Side chains at the interface of a minibinder

The target is 2-oxo-4-hydroxy-4-carboxy-5-ureidoimidazoline decarboxylase from Dreissena polymorpha.

Target sequence: MSQKLSIPEVNALGYEEFIDRFGGAVEHGRLVAAAAWSARPFLSASDLHFRFCEFLDQLSQAGKEAVLRMYPDLAGKLANSGGLTEESVREHKAAGLDSLSADEHRTLSELNEAYKTKFGFPFVICARENKKDAIIQGLKRRMENDVRTEAVTGVNEVKKICHLRLQDLAEDSTSKM

Starting binder sequence: VREYSEQDIANFIRAFIKDDTEFDIEILVDFFGPDFLISFLKALVSSDDFDPESKKAIKRLLKRLRERLREER

Here is the predicted structure of the unmutated complex.
Amino acid sequence: MSQKLSIPEVNALGYEEFIDRFGGAVEHGRLVAAAAWSARPFLSASDLHFRFCEFLDQLSQAGKEAVLRMYPDLAGKLANSGGLTEESVREHKAAGLDSLSADEHRTLSELNEAYKTKFGFPFVICARENKKDAIIQGLKRRMENDVRTEAVTGVNEVKKICHLRLQDLAEDSTSKM
Amino acid sequence: VREYSEQDIANFIRAFIKDDTEFDIEILVDFFGPDFLISFLKALVSSDDFDPESKKAIKRLLKRLRERLREER
């Protein structure tokens, strides 16, 4: 049976349970969840997501970069290192990152290292929405951005990841079965 | 830009100190600014709203913020 909460059920949560349930919608994002919680009551699942995004949009360049540094980079995922969340592992499998050719793996590793060197934060892309070819092409295209543009682009990907994770946790009452 | 009540800000502090990691401090500083944050945290330490362990965490945060301000000068 569904583990999802309806929006009225979300609005009835106390602070600690809300943070425990929603603090992972943004990686290490208890503060983002606290900001969203302060905007209760939520009108809809879209409103819940908006309150997470609202906080992210208010961050300065330095704040945006700090959020991005919380995300696992592509190298850690490619090496299949420990420390990845279950959500992150599932998302990478869906993108096909566990089935790269040797050439694809080398290309991603080289681009990932160049990206981190240029920007000082990891490459963040919503893996649930992108397959490995789109990820490689995205990395190549985004490499050409300036730092300020790329921090905004990366936070937009955080918002997409957040949206999908929130959909796993909550739903509008009208769509509830 | 959304405004936050003192209770909202106290809840941000509760969320932050529960994690107690150094990299979250940049987000908190960005959101509140260091001068306001130091003043607010001093008030929280003096209040009866937090238990002794939480007050220890707030005092550690105050120390980190003061060191950060010193380094900027």

All structures and binding effects here are computed, not measured, and may be mistaken.

What happens if the binder's Asp19, in a loop, changes to Trp while Ile27, in helix 2, changes to Val?

Result: Predicted binding is reduced. In the starting design, Asp19 lies against the target's Arg30, and Ile27 against its hydrophobic Leu31, Phe55 and Leu59. Trp removes a negative charge beside an arginine and Val shortens a nonpolar side chain. Either could matter, but the candidate has no reliable placement on the target to tell us which.

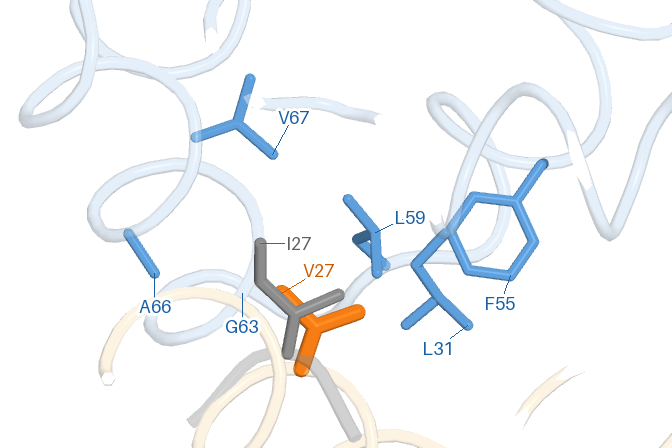
Ile27 to Val, with the old side chain gray, the new one orange and target residues blue, including Leu31, Phe55 and Leu59. Throughout, dashed lines are the polar contacts of just the one model drawn; the text counts only contacts that most of the models share.

How does the binder respond to Arg14 to Leu, in helix 1?

Result: The modelled interaction gets weaker. Arg14 rests on the target's Tyr15, and an arginine can lay both its long chain and its charged end against an aromatic ring. The shorter, uncharged Leu may fail to reproduce that, though its own contacts are uncertain.

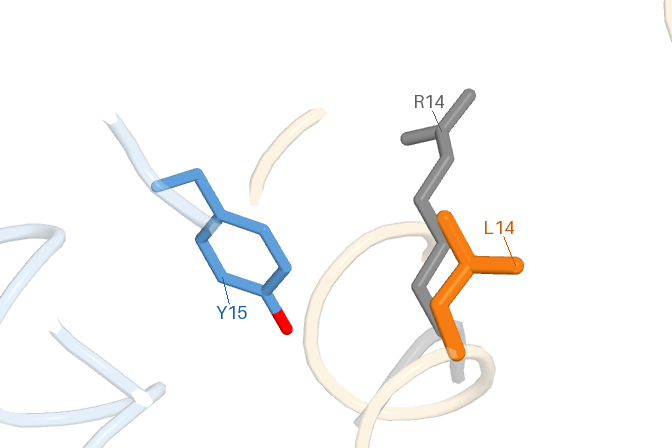
Arg14 to Leu beside the target's Tyr15.

Suppose the binder takes Arg2 to Met, in its opening loop, and Asp30 to Tyr, in helix 2. What follows?

Result: This is a much poorer predicted binder. Arg2 hydrogen bonds to the side chain and backbone of the target's Ser38 and touches Ala39 and Glu54; Asp30 bonds similarly to the target's Ser60. Both replacements are less polar and may disrupt those bonds, but the complex is too uncertain to separate their effects.

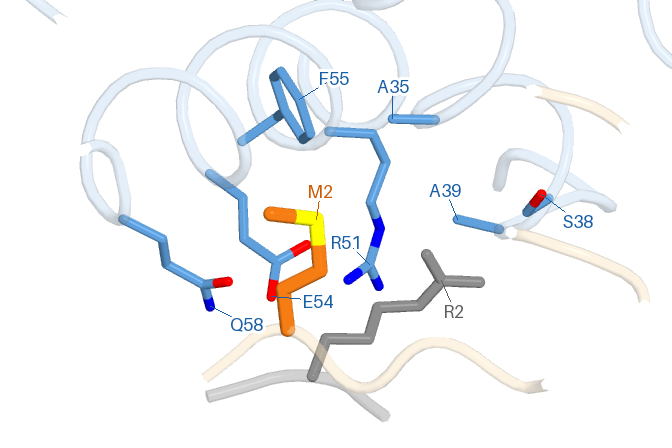
Arg2 to Met near the target's Ser38, Ala39, Arg51 and Glu54.

What about Asp8 to Asn, in the binder's first helix?

Result: The predicted effect is strongly negative. Asp8 sits against the target's Ser38, and Asn keeps nearly the same shape while dropping the charge. That suggests the carboxylate matters, although this modest contact does not explain so large a loss and no dependable new arrangement emerges.

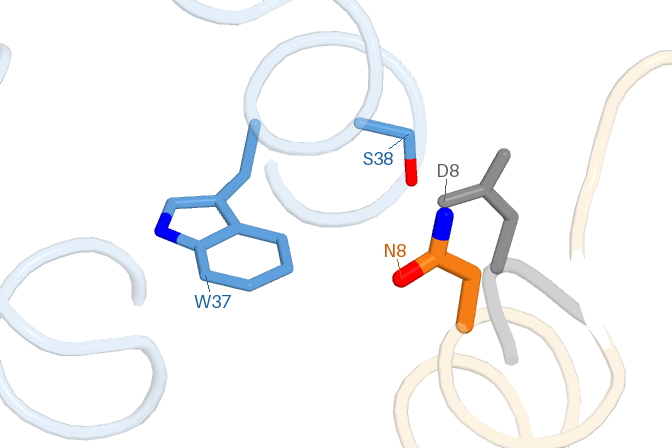
Asp8 to Asn with the target's Trp37 and Ser38.

How does the binder fare with Arg2 to Leu alone?

Result: It comes out behind in the prediction, without a well-defined position on the target. Leu removes a positive charge from near the target's Arg51, which might seem helpful. However, its side chain cannot hydrogen bond to the target's Ser38 or complement Glu54, and those roles apparently count for more.

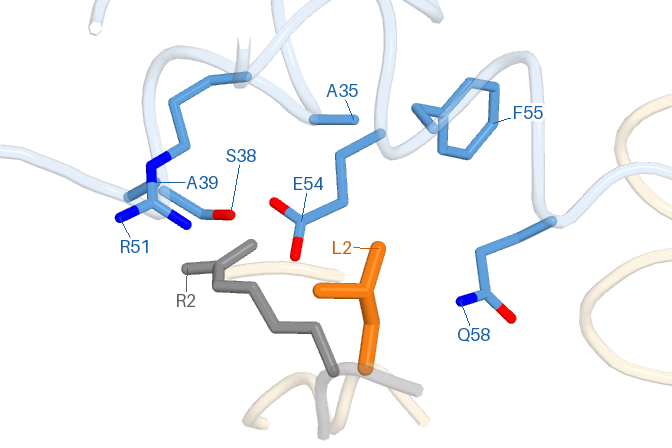
Arg2 to Leu among the target's Ser38, Ala39, Arg51 and Glu54.

What do Lys18 to Tyr, in helix 1, and Leu28 to Phe, in helix 2, do together?

Result: Predicted binding is greatly reduced. The binder's Lys18 forms a salt bridge with the target's Glu16, and its Leu28 touches the target's Leu31. Tyr cannot make that charge pair, and Phe might crowd the leucine contact. With no trustworthy model of the complex, both remain possible causes.

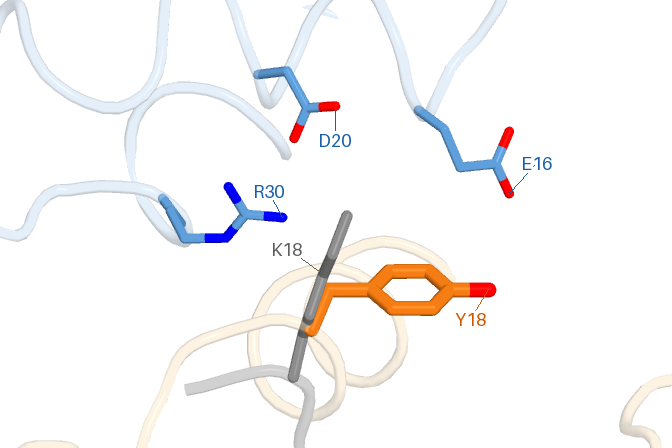
Lys18 to Tyr near the target's Glu16, Asp20 and Arg30.

Back in the binder's first helix, what comes of Asp8 to Gln?

Result: The modelled interaction becomes far weaker, and the way the proteins meet is unclear. Gln offers a longer, neutral side chain where Asp8 meets the target's Ser38. Since both amides do badly regardless of length, the missing negative charge is the simplest inference.

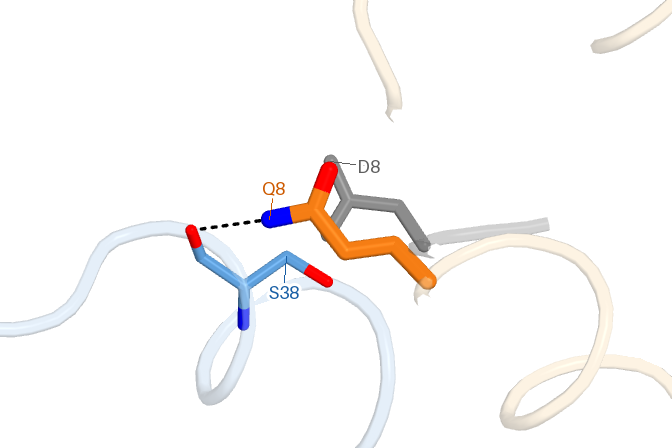
Asp8 to Gln next to the target's Ser38.

How do Phe12 to Trp, in helix 1, and Leu28 to Asp change the binder?

Result: The candidate falls far behind in the prediction. Phe12 covers the target's Leu31, Ala34 and Ala35, and the binder's Leu28 shares that same Leu31. Trp may be too bulky here, while Asp brings a charge to a nonpolar surface. No convincing complex is found, so neither explanation is established.

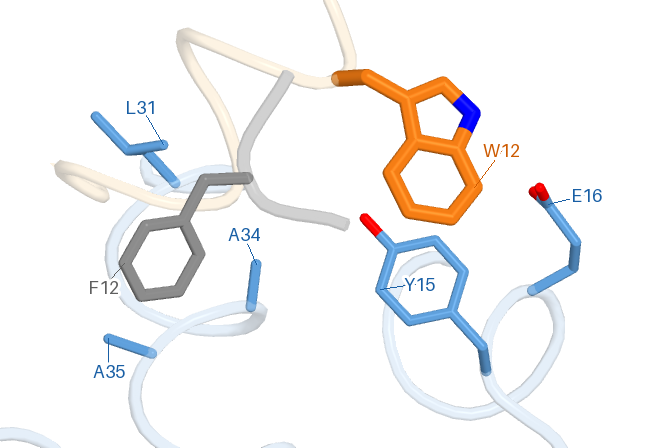
Phe12 to Trp, overlaid on the earlier design's pose, near the target's Leu31, Ala34 and Ala35.

What if the binder combines Asn11 to Val, in helix 1, with Asp19 to Trp?

Result: The predicted effect is negative. Asn11 leans on the target's Tyr15 and hydrogen bonds to it through its own backbone. Val branches close to the backbone and might disturb that geometry, while Trp again removes the acid beside the target's Arg30. The new contacts are unresolved, as is each substitution's share.

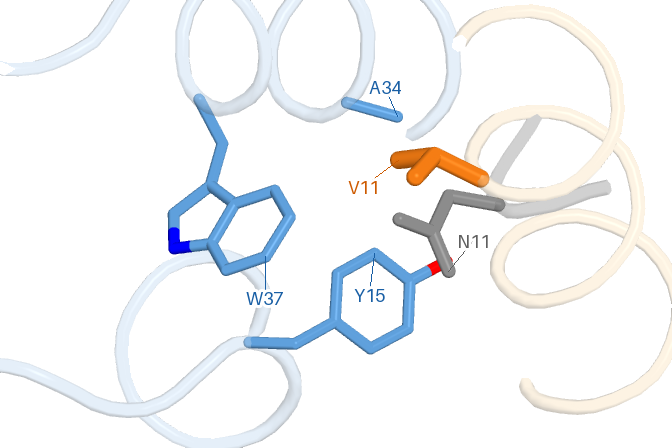
Asn11 to Val with the target's Tyr15, Ala34 and Trp37.

And the binder's Asp19 to Asn, by itself?

Result: This gives a poorer predicted binder. Asn is about the size of Asp, so crowding is unlikely, though its placement is uncertain. All the replacements tried here so far neutralize the residue facing the target's Arg30, which points to a useful electrostatic attraction.

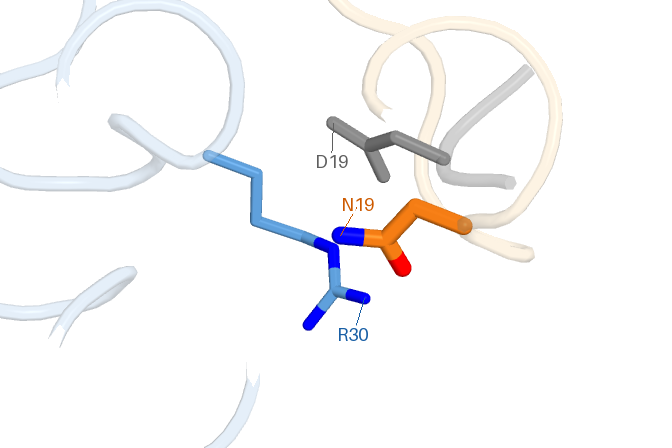
Asp19 to Asn beside the target's Arg30.

What does a charge reversal, Arg2 to Asp, do in the binder's opening loop?

Result: Predicted binding drops sharply, and the binder has no clear resting place. Asp could in principle suit the target's Arg51, but it may repel Glu54 and be too short to bond with Ser38. Together with Leu and Met, it suggests that this site favors a long hydrogen-bond donor.

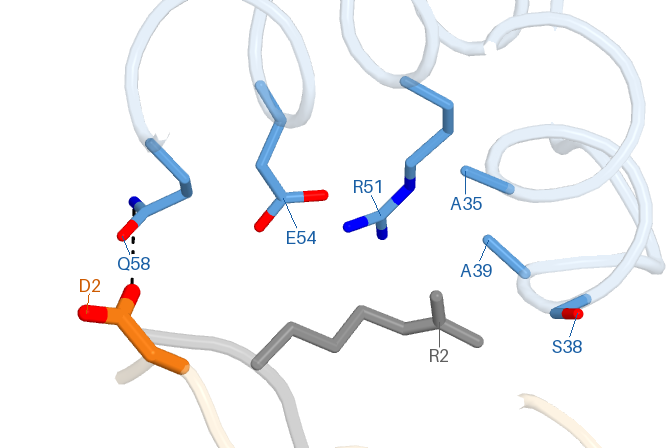
Arg2 to Asp near the target's Ser38, Arg51 and Glu54.

Where does Asn11 to Ile leave the binder?

Result: It leaves it behind in the prediction. Like Val, Ile is nonpolar and branched near the backbone, where Asn11 fits against the target's Tyr15. Either property could be responsible, and the model is too indefinite to distinguish them.

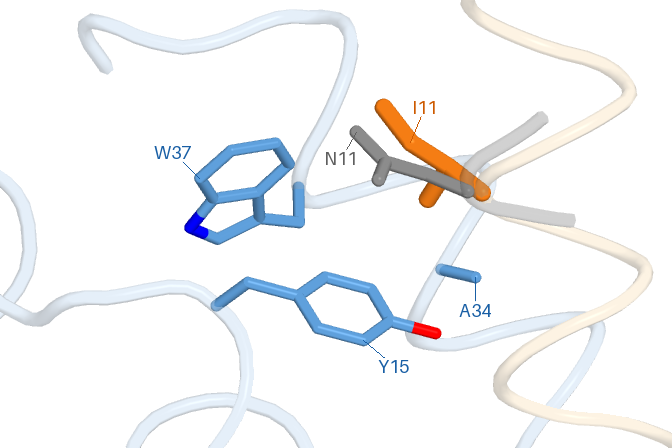
Asn11 to Ile near the target's Tyr15, Ala34 and Trp37.

What is the effect of Phe12 to Asp with Lys18 to Trp, both in the binder's first helix?

Result: The predicted effect is large and negative. Asp puts a charge where Phe12 covers the target's Leu31, Ala34 and Ala35, and Trp cannot replace the salt bridge from Lys18 to the target's Glu16. Both look like chemical mismatches, though no reliable complex shows their separate costs. The starting design remains the current lead.

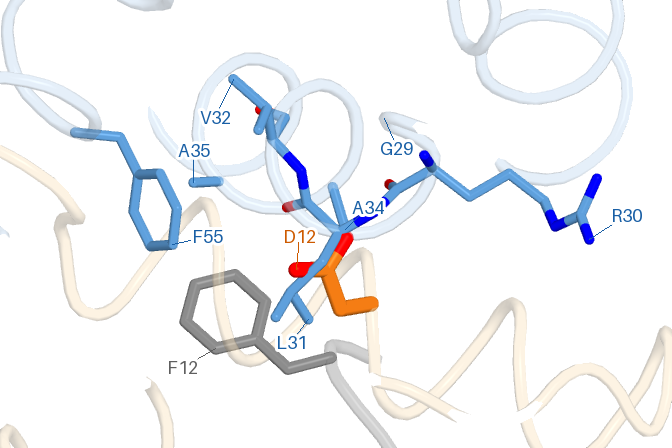
Phe12 to Asp, superimposed on the earlier design's pose, with target residues including Leu31, Ala34 and Ala35.

How about Phe12 to Ile, together with Ile25 to Phe in the binder's second helix?

Result: Predicted binding is greatly improved, and this candidate becomes the current lead. Ile12 keeps contact with the target's Ala34 and Ala35 but gives up Leu31. Position 25 makes no lasting contact before or after. Elsewhere, the binder's Arg2 trades the target's Ser38 for a salt bridge with Glu54 and a bond from its own backbone to Gln58, which the binder's Val1 now also touches. A smaller hydrophobic residue may let helix 1 settle better, or Phe25 may help the binder's fold; the pair cannot be separated.

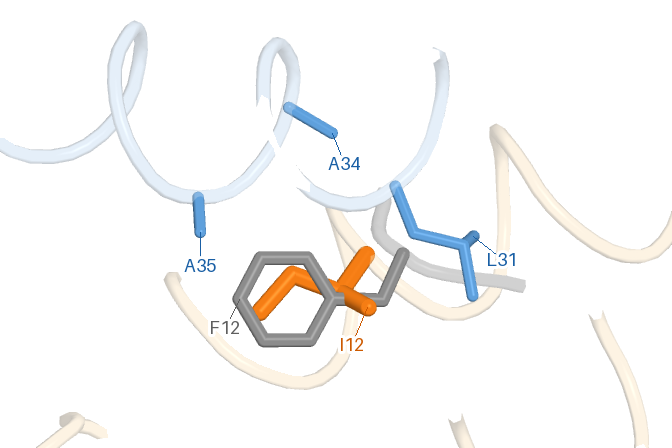
Phe12 to Ile against the target's Leu31, Ala34 and Ala35.

With both substitutions carried forward, what does Phe23 to Asp do in helix 2?

Result: The modelled interaction gets stronger. In the current lead, Phe23 touches the target's His28, Ala66, Val67 and Met70. Asp23 retains Met70 and forms a salt bridge with the target's Arg69. The binder's Ile27 also gains the target's Ala66, and its Ala15 gains Arg30 and Leu31. The charge pair and adjusted packing seem to outweigh the lost ring, and Asp23 joins the current lead.

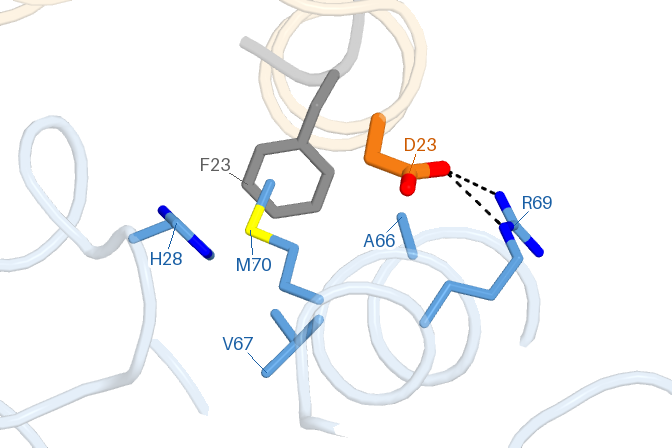
Phe23 to Asp with the target's His28, Ala66, Val67, Arg69 and Met70.

What follows from Asp24 to Asn and Asp30 to Glu, in the same binder helix?

Result: The pair comes out ahead in the prediction and is kept in the current lead. Asp24 lies against the target's Leu31, a poor partner for a charge. Asn24 instead touches the target's Met70 and hydrogen bonds to the backbone of His28, plausibly through an amide donor that Asp lacks. Glu30 gives up the bonds to the target's Ser60 and contact with Gly63, resting on Ala62 instead.

Meanwhile, the binder's Ile12 takes over the target's Leu31 from Ala15, and Arg2 bonds to the target's Ser38 again, close to Arg51. Neither substitution can be credited alone, but the Ser60 bonds appear dispensable in this setting.

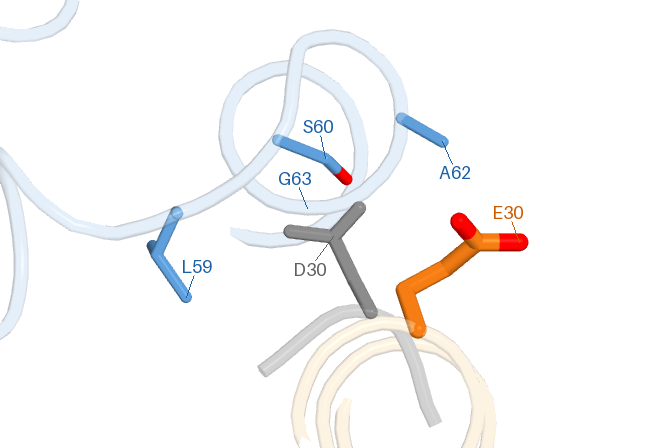
Asp30 to Glu beside the target's Leu59, Ser60, Ala62 and Gly63.

What if the binder now takes Asp19 to Glu and, in helix 3, Ser46 to Lys?

Result: Predicted binding is essentially unchanged, so neither is kept. In the current lead, Asp19 hydrogen bonds to the target's His28 and the backbone of Gly29 and Arg30. Glu still touches His28 and Arg30, but of these bonds keeps only the one to Arg30, and the binder's Thr21 loses contact with His28. Position 46 has no persistent contact either way. Preserving the negative charge may explain the tolerance.

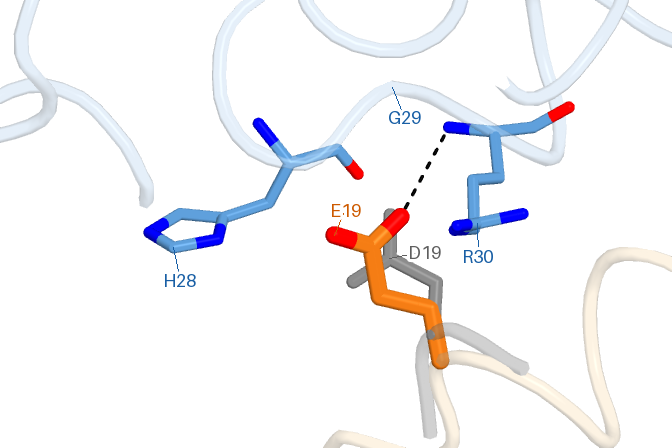
Asp19 to Glu at the target's His28, Gly29 and Arg30.

How does Ile27 to Val behave alone in the current lead?

Result: The modelled interaction is about as strong as before, and Ile27 stays. Val keeps the target's Leu31 and Phe55 but loses Ala66 and Val67. The binder's Glu30 picks up the target's Gly63, and its Arg2 is no longer close to Arg51, which may compensate. This hints that Trp19 caused the loss in the first candidate, although the surrounding binder has since changed.

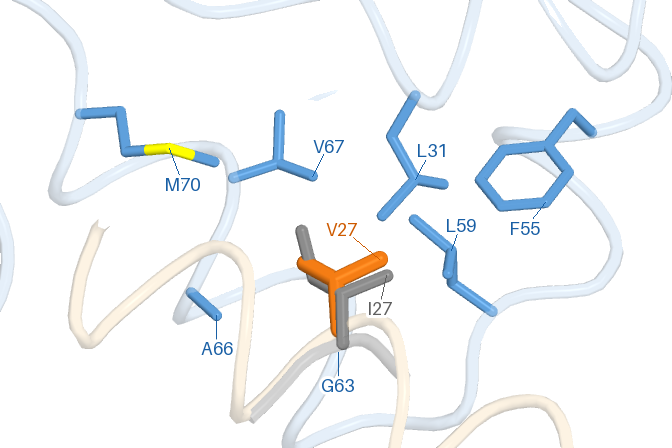
Ile27 to Val among the target's Leu31, Phe55, Ala66 and Val67.

The best design overall carries Phe12 to Ile, Phe23 to Asp, Asp24 to Asn, Ile25 to Phe and Asp30 to Glu. It is a far better predicted binder than the start, with a confidently modelled interface.

Final binder sequence: VREYSEQDIANIIRAFIKDDTEDNFEILVEFFGPDFLISFLKALVSSDDFDPESKKAIKRLLKRLRERLREER

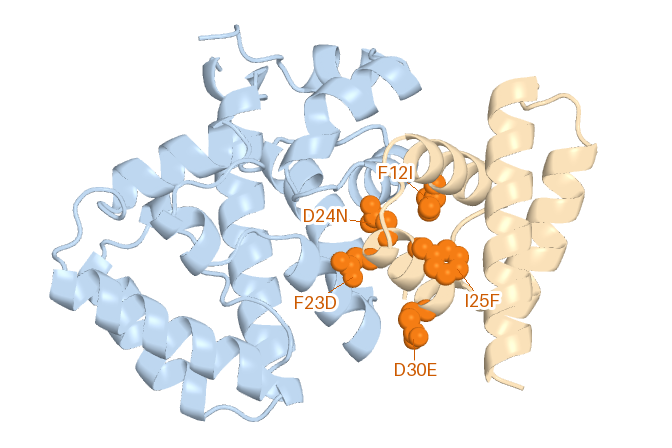
The whole final complex, with the target pale blue, the binder pale orange and side chains that differ from the start as orange spheres.

What, then, does this target want? The predictions favor a hydrophobic center, with the binder's Ile12, Ile27, Leu28 and Phe31 covering the target's Leu31, Ala34, Ala35 and Phe55. Val also serves at position 27. Candidates with Trp or Asp at 12, or Phe or Asp at 28, fare badly, though each carries another substitution. Phe25 accompanies Ile12 in the largest gain, without a steady contact of its own.

Around that center, the predictions favor specific polar side chains. Arg2 and Asp8 meet the target's Ser38, Asn11 and Arg14 its Tyr15, and Lys18 its Glu16. An acid at binder position 19 suits the target's His28 to Arg30 stretch, Asp23 pairs with its Arg69, and Asn24, introduced with Glu30, bonds to its His28 backbone. The changes to avoid, on these predictions, are neutralizing Asp8 or Asp19, reversing the charge of Arg2, and replacing the polar residues of this rim with hydrophobic ones.